# Nanobody mutations against a UspA domain protein

The target is a UspA domain protein from Pseudomonadota.

Target sequence: MLKALIPFEGSDNALRAVDHLISLVQAREPMEVHLLHVRQPIDSWEIRRVLTADEIAALQLSEGEDTLQAARQRLEAAGIAYTAKILVGDVAQTIARHAAEIGCDTIIMGSGGASAIAGLLLGSVTTKVIHFAQVPVTVVK

Starting nanobody, numbered sequentially along the chain: QLQLVESGGGLVQAGGSMRLSCAASRNISFFPMGWHRQAPGKQRELVAKILFIVATYADSVKGRFTISRDNTKNTVYLQMNSLKVEDTAVYYCAAREVGRAPTYWGQGTQVTVSS

Here is the predicted structure of the unmutated complex.
Amino acid sequence: MLKALIPFEGSDNALRAVDHLISLVQAREPMEVHLLHVRQPIDSWEIRRVLTADEIAALQLSEGEDTLQAARQRLEAAGIAYTAKILVGDVAQTIARHAAEIGCDTIIMGSGGASAIAGLLLGSVTTKVIHFAQVPVTVVK
Amino acid sequence: QLQLVESGGGLVQAGGSMRLSCAASRNISFFPMGWHRQAPGKQRELVAKILFIVATYADSVKGRFTISRDNTKNTVYLQMNSLKVEDTAVYYCAAREVGRAPTYWGQGTQVTVSS
């Protein structure tokens, strides 16, 4: 069974990547599905002054879960089993590192997410993931 | 199990103010809390959410509504100012444990804004 990592940052492009994976599973390609959202560290002085490290971690987890809701709903409506994880760090480096840590066979991701600019082929995170990943990367437009 | 009970709704003229309260049955210090609303024939939409001191608002209510919490009373508030007829809806309090815990909902309280 192929192990697929699906980085998800909440954009329509990222949702199309989830839908593409669903279509592959429905075409009888069984997959072990790993949904991943990566958040940048909270660096705000106002927040760090009043919240503990544990509270900041809880906030990051809560906001990451809000982002993942649309992807969870799509996978669950399709009856696809999955695991989900929220990590904090540099987005592209964390995606590539996690792919290696779980031993995934492939990465399936959107082309540009929220940072895409009209006329660009690929977003900066996607370009960096393609560069650093040691497994096939499928980019869904 | 977490139970939520909304109060404070009613009839108010456009331009007026109203404060909603949501009483929780247990400590909500680590619960992401929020207010949602549903107008007749429309889908339920997020109005405001809060965790600790961090609050987020829908664009349609920014600058007019304020979410706050009093953890000593296990209560979340929604202060609604400069009310508009389009703010007419049933308002629901919601809570979720941090992570993947199920969402808990109150019964709702009606807010009606007359012109």
């Amino acid at each position: 069974m192929l192990k697929a990592l699906i980085p998800f940052e909440g954009s329509d492009n990222a949702l199309r990547a989830v839908d593409h994976l669903i279509s592959l599973v429905q075409a009888r390609e069984p997959m072990e599905v790993h949904l991943l959202h990566v958040r940048q560290p909270i660096d705000s002085w106002e927040i760090r002054r009043v919240l503990t490290a544990d509270e900041i971690a809880a906030l990051q987890l809560s906001e990451g879960e809000d982002t993942l809701q649309a992807a969870r709903q799509r996978l669950e409506a399709a009856g696809i089993a999955y695991t989900a994880k929220i990590l904090v760090g540099d987005v592209a480096q964390t995606i590539a590192r996690h792919a290696a840590e779980i031993g995934c066979d492939t990465i399936i991701m959107g082309s540009g997410g929220a940072s895409a600019i009209a006329g660009l082929l690929l977003g900066s995170v996607t370009t960096k993931v393609i560069h650093f990943a040691q497994v096939p990367v499928t980019v869904v437009k | 199990q977490l139970q939520l009970v909304e109060s404070g709704g009613g009839l108010v003229q456009a331009g007026g103010s109203m404060r909603l309260s949501c009483a929780a049955s247990r400590n909500i210090s680590f619960f992401p809390m929020g207010w949602h609303r549903q107008a007749p024939g429309k889908q339920r939409e997020l109005v405001a959410k809060i965790l600790f001191i961090v609050a987020t608002y829908a664009d349609s209510v920014k600058g007019r509504f304020t979410i706050s919490r009093d953890n000593t009373k296990n209560t979340v508030y929604l202060q609604m100012n400069s009310l508009k007829v389009e703010d007419t809806a049933v308002y629901y309090c919601a809570a979720r444990e941090v992570g993947r815990a199920p969402t808990y909902w109150g019964q709702g309280t009606q807010v009606t804004v007359s012109s």

All structures and outcomes here are computed, not measured by experiment.

## Design 1

The binder mutation is proline 32 to arginine, in CDR1, where the proline only grazes target Ser62. Against the target, this is a predicted improvement on the starting nanobody, and it becomes the parent sequence.

Arg32 forms a salt bridge with target Asp66, which binder Arg96 gives up, and binder Arg100 leaves the like-charged target Arg72. The gain may come from this rearrangement or simply from removing the proline.

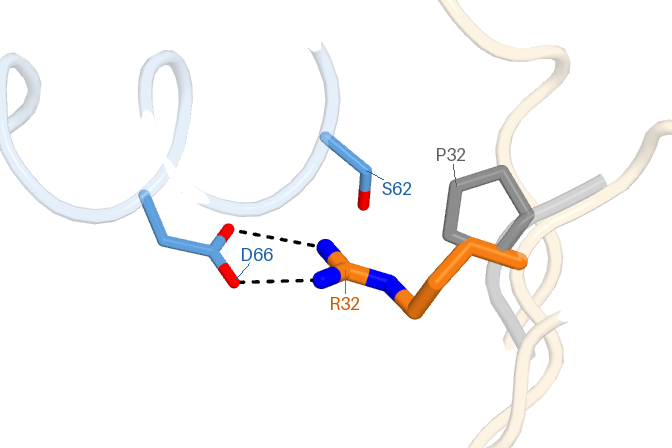
Proline 32 to arginine near target Ser62 and Asp66, with the old side chain gray, the new one orange and target residues blue. Each close-up shows one of several predicted models, with close polar atoms joined by dashes; a bond that most other predictions lack is treated as absent in the text.

## Design 2

Phenylalanine 30 to tyrosine in CDR1 accompanies phenylalanine 52 to serine in CDR2. Both rings rest against target Glu55 and Ala58, and Phe52 also reaches target Leu51 and Leu59. Compared with the parent sequence, the pair produces far looser predicted binding and is dropped.

The complex cannot be modelled reliably. Losing the large nonpolar surface of Phe52 is a plausible cause, but the added hydroxyl at position 30 may also matter.

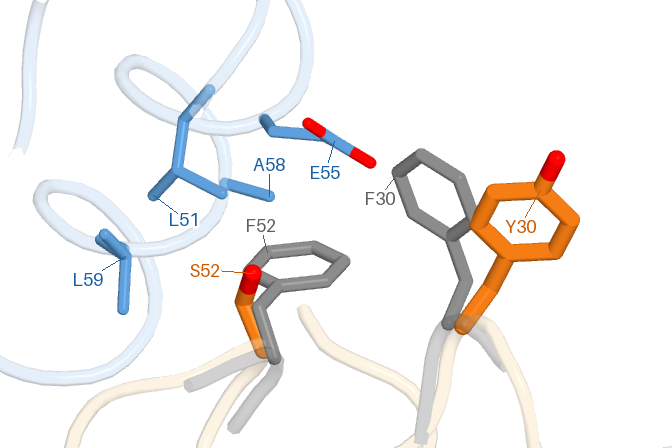
Phenylalanine 52 to serine and phenylalanine 30 to tyrosine, overlaid on the parent's pose, with target Leu51, Glu55, Ala58 and Leu59.

## Design 3

The mutations are serine 29 to arginine in CDR1, threonine 56 to serine in CDR2 and threonine 103 to tyrosine in CDR3. None of the old residues touches the target consistently. The variant is predicted to bind more tightly than the parent sequence, and all three mutations carry forward.

Arg29 pairs with target Glu55, Tyr103 brushes target Asp66 and Gln69, and Ser56 makes no lasting contact. Binder Arg96 regains its bridge to Asp66. Better charge matching with this acidic helix probably helps, though no single mutation can be credited.

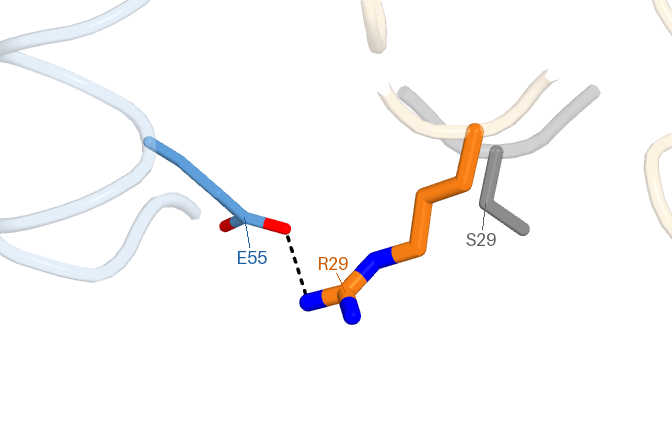
Serine 29 to arginine beside target Glu55.

## Design 4

Phenylalanine 30 to tyrosine joins two CDR3 mutations, arginine 96 to tyrosine and valine 98 to leucine. Phe30 lies against target Ala58, Arg96 bridges to target Glu65 and Asp66, and Val98 sits on target Ala58 and Leu61. Once these mutations are introduced, the nanobody becomes a much weaker predicted binder, so the parent sequence stays.

No dependable binding arrangement emerges. Tyrosine cannot replace the salt bridges of Arg96, which may contribute, but the three effects are inseparable.

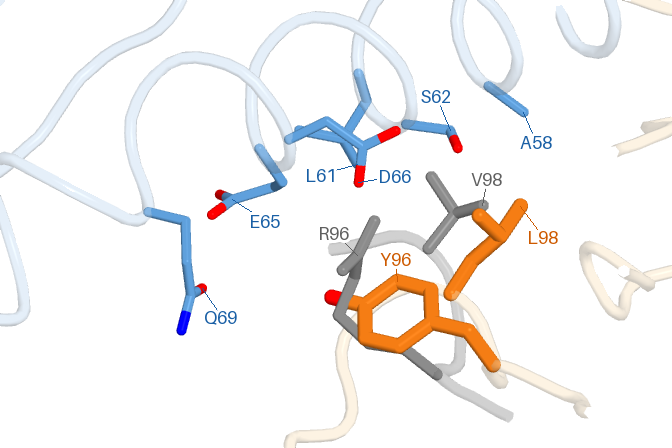
Valine 98 to leucine and arginine 96 to tyrosine, with target Ala58, Leu61, Glu65 and Asp66.

## Design 5

Arginine 32 to asparagine comes with leucine 51 to valine in CDR2. Binder Arg32 pairs with target Asp66, and binder Leu51 leans on target Leu59. The result is a predicted regression from the parent sequence and is not kept.

Asn32 hydrogen-bonds to target Ser62, while Val51 touches both Leu59 and Ser62. CDR3 loses contacts with target Leu61 and Glu65 and gains others with Ser62, Gln69 and Arg72. Asparagine may suit position 32 poorly, although it is not tested alone.

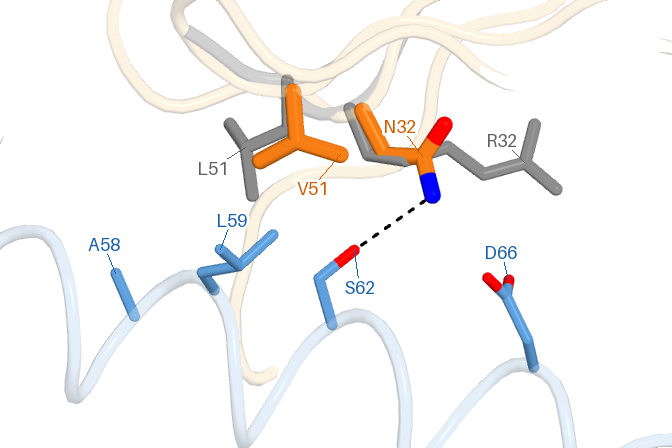
Leucine 51 to valine and arginine 32 to asparagine, with target Ala58, Leu59, Ser62 and Asp66.

## Design 6

This design combines lysine 49 to tyrosine, phenylalanine 52 to methionine and arginine 96 to phenylalanine. Lys49, in CDR2, bridges to target Glu63 and Asp66, and Arg96 to Glu65 and Asp66. Phe52 covers target Leu51, Glu55 and Ala58. Relative to the parent sequence, the set produces much looser modelled binding and is discarded.

The binder's placement is too uncertain to assign contacts. Removing two positive charges that face an acidic cluster is a likely reason.

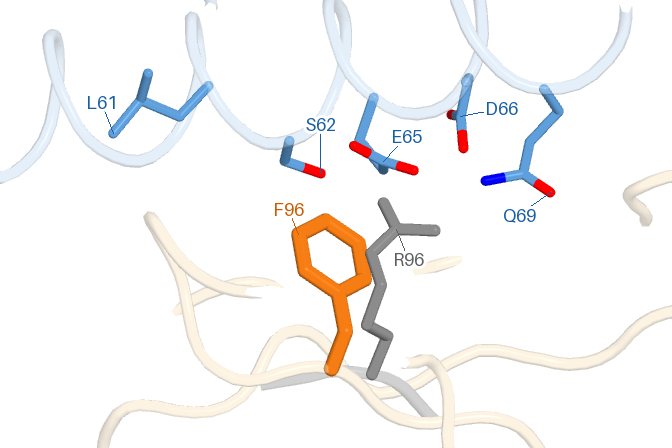
Arginine 96 to phenylalanine among target Leu61, Ser62, Glu65, Asp66 and Gln69.

## Design 7

Valine 98 to isoleucine slightly enlarges a binder side chain resting on target Ala58 and Leu61. The modelled complex holds about as tightly as that of the parent sequence, which is retained.

Ile98 keeps only the Ala58 contact, and binder Phe30 loses its own. CDR3 trades bonds to target Glu65 for contacts with Ser62, Gln69 and Arg72. The extra carbon appears tolerated, with gains and losses perhaps cancelling.

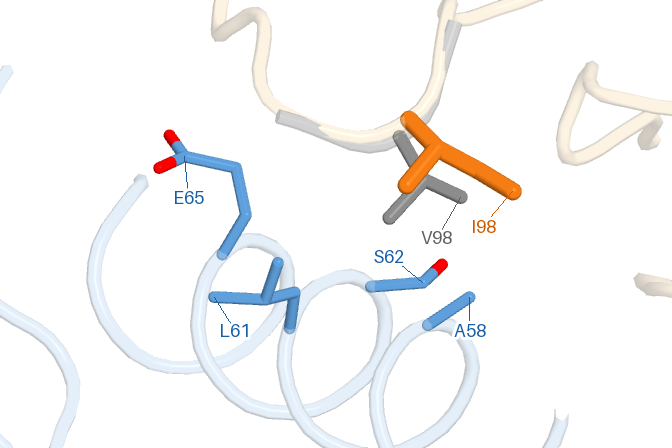
Valine 98 to isoleucine, with target Ala58, Leu61, Ser62 and Glu65.

## Design 8

Arginine 32 to leucine replaces a binder residue that pairs with target Asp66. With leucine in place, the binder is predicted to be neither appreciably tighter nor weaker, and the parent sequence keeps arginine.

Leu32 only skims target Ser62 and Asp66. CDR3 makes the same trade as in design 7, and binder Phe52 loses target Leu51. The salt bridge from position 32 thus seems dispensable, perhaps because binder Lys49 and Arg96 already engage Asp66.

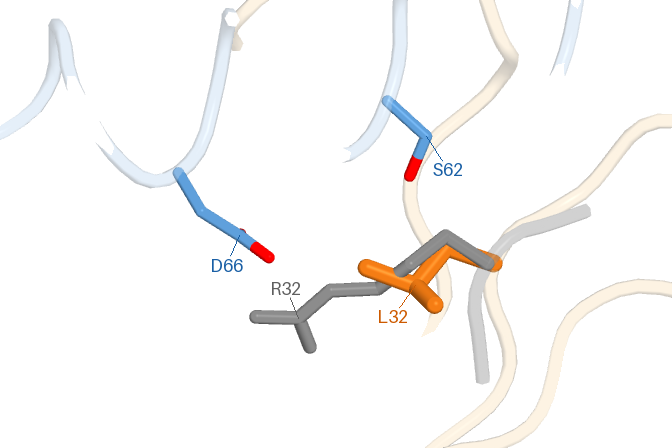
Arginine 32 to leucine near target Ser62 and Asp66.

## Design 9

The mutations are phenylalanine 30 to histidine, arginine 32 to glutamine and arginine 96 to lysine. Phe30 touches target Ala58, both arginines pair with target Asp66, and Arg96 also pairs with Glu65. The computed outcome is a step back from the parent sequence, and none is adopted.

His30 grazes target Glu55, Gln32 hydrogen-bonds to target Ser62, and Lys96 finds no stable partner. Binder Lys49 and Gly99 lose bonds to target Glu63 and Glu65, respectively. Binder Arg100 pairs with target Glu76 but approaches the like-charged Arg72. Charge alone may be insufficient at position 96, though the other mutations cloud this reading.

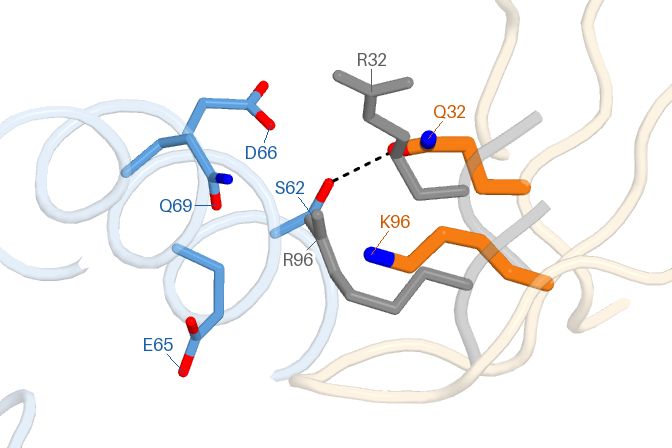
Arginine 96 to lysine and arginine 32 to glutamine, with target Ser62, Glu65, Asp66 and Gln69.

## Design 10

Lysine 49 to asparagine, arginine 96 to tryptophan and valine 98 to alanine are made together. Between them, the two basic residues engage target Glu63, Glu65 and Asp66, while Val98 contacts target Ala58 and Leu61. The combination produces far looser predicted binding than the parent sequence and is set aside.

No trustworthy model of the complex results. As in design 6, lost charge pairing is a probable contributor, and alanine also offers less surface for packing.

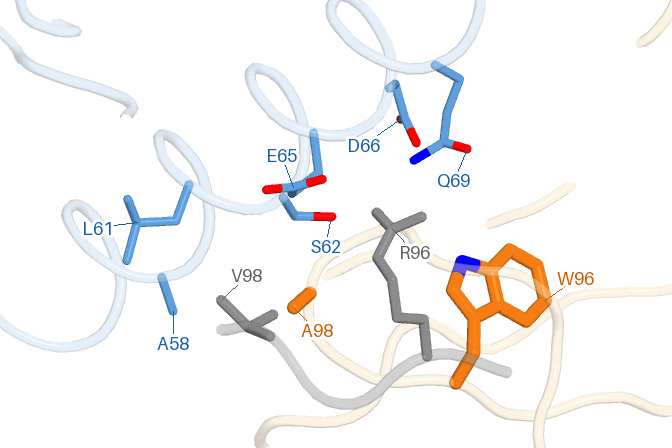
Valine 98 to alanine and arginine 96 to tryptophan, with target Ala58, Leu61, Glu65 and Asp66.

## Design 11

The sole mutation is binder leucine 51 to tyrosine, at a residue nestled against target Leu59. The variant is expected to bind far less tightly than the parent sequence, which remains in place.

The binder cannot be positioned with confidence. The bulky ring and its polar hydroxyl probably do not fit against the target helix here.

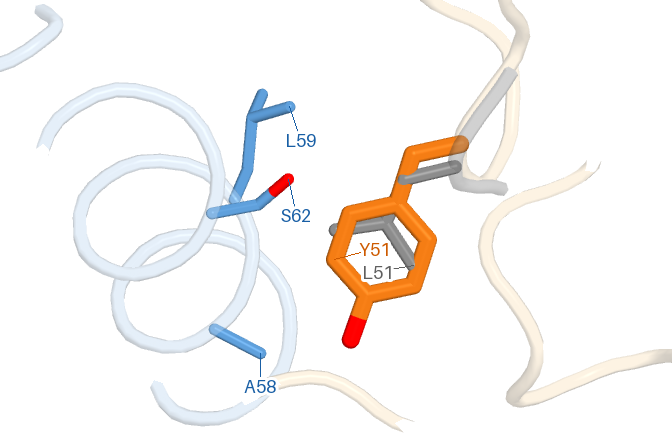
Leucine 51 to tyrosine near target Ala58, Leu59 and Ser62.

## Design 12

Arginine 29 to aspartate and arginine 32 to asparagine alter the CDR1 residues paired with target Glu55 and Asp66, respectively. Once both are introduced, the nanobody becomes a weaker predicted binder, and neither is kept.

Asp29 has no consistent contact, Asn32 again hydrogen-bonds to target Ser62, and CDR3 loses its bonds to target Glu65. Repulsion between Asp29 and Glu55 is possible, but so is a cost from asparagine, which design 5 shares.

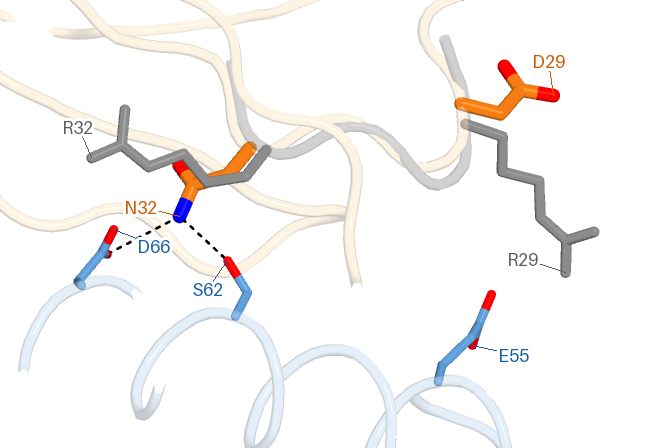
Arginine 32 to asparagine and arginine 29 to aspartate, with target Glu55, Ser62 and Asp66.

## Design 13

Lysine 49 to glutamine is paired with glycine 99 to threonine in CDR3. Lys49 bridges to target Glu63 and Asp66, and Gly99 makes a backbone hydrogen bond to target Glu65. The prediction is a large regression from the parent sequence, which stands.

The new contacts cannot be established. Glutamine lacks lysine's charge, and threonine restricts the backbone more than glycine does, so either could be responsible.

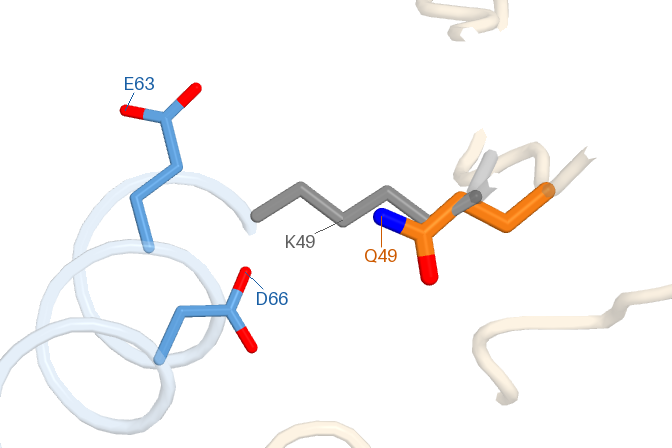
Lysine 49 to glutamine beside target Glu63 and Asp66.

## Design 14

Valine 98 to tryptophan comes with tyrosine 103 to threonine. Val98 rests on target Ala58 and Leu61, and Tyr103 lightly touches target Asp66 and Gln69. Compared with the parent sequence, these produce much looser computed binding and are dropped.

Trp98 retains both contacts, while Thr103 has no regular partner. Binder Phe30 loses Ala58, and CDR3 loses its bonds to target Glu65. The large indole may displace its neighbours, though removing the tyrosine could also count.

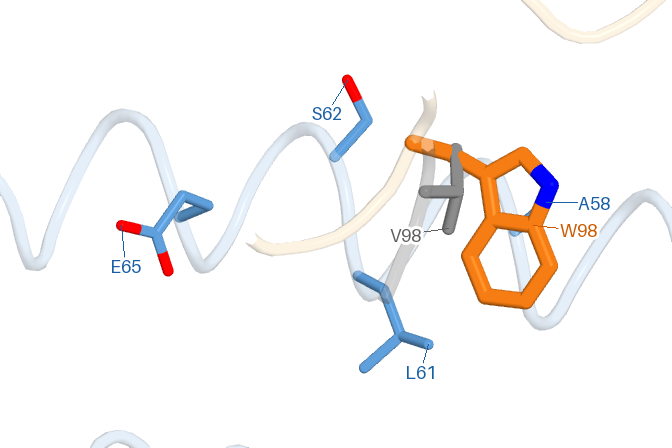
Valine 98 to tryptophan, with target Ala58, Leu61, Ser62 and Glu65.

## Design 15

Leucine 51 to valine is combined with proline 102 to lysine in CDR3. Binder Leu51 touches target Leu59, and Pro102 has no persistent contact. The variant is predicted to bind more tightly than the parent sequence, and both mutations are kept.

Val51 meets target Leu59 and Ser62, while Lys102 finds no lasting partner. Binder Arg32 now lies against target Asp66, Arg96 hydrogen-bonds to target Ser62, and Ala101 reaches target Arg72, as CDR3's bonds to target Glu65 lapse. Design 5 shows many of the same changes, so contacts alone do not explain the gain, and neither mutation is isolated.

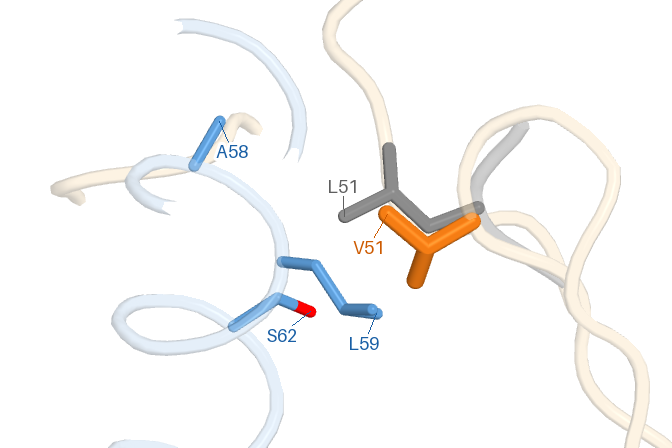
Leucine 51 to valine near target Ala58, Leu59 and Ser62.

## Final sequence

Design 15 is the best overall, predicted to bind far better than the starting nanobody, with moderate confidence in the modelled interface. It carries Arg29, Arg32, Val51, Ser56, Lys102 and Tyr103.

Final nanobody: QLQLVESGGGLVQAGGSMRLSCAASRNIRFFRMGWHRQAPGKQRELVAKIVFIVASYADSVKGRFTISRDNTKNTVYLQMNSLKVEDTAVYYCAAREVGRAKYYWGQGTQVTVSS

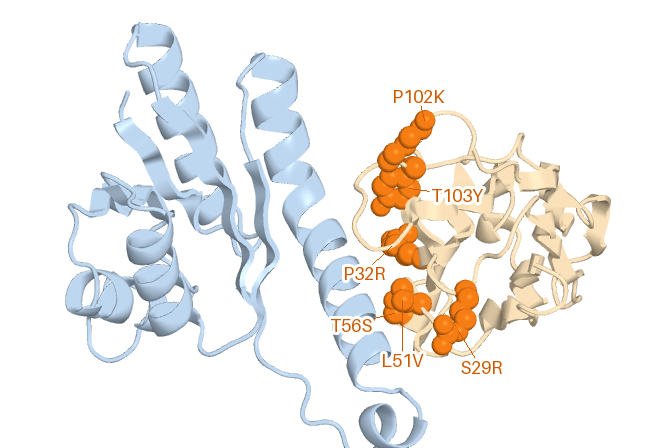
The final complex, with the target pale blue, the binder pale orange and side chains that differ from the start as orange spheres.

## What the target wants from a binder

The predictions favor positive side chains along the target's acidic helix: binder Arg29 at Glu55, Lys49 at Glu63 and Asp66, and Arg96 at Asp66 and Ser62. Binder position 32 does about equally well with arginine or leucine, whereas designs with asparagine or glutamine there fare worse.

They also favor nonpolar side chains of suitable size. Binder Phe30, Phe52, Ile53 and Val54 together cover target Val50, Leu51, Ala58 and Leu59. Valine or leucine suits binder position 51, and valine or isoleucine suits position 98.

The clearest thing to avoid is tyrosine at binder position 51. The predictions also disfavor aspartate at 29, tryptophan at 98 and the tested replacements of Phe30, Lys49, Phe52, Arg96 and Gly99, although that evidence comes only from combined mutations.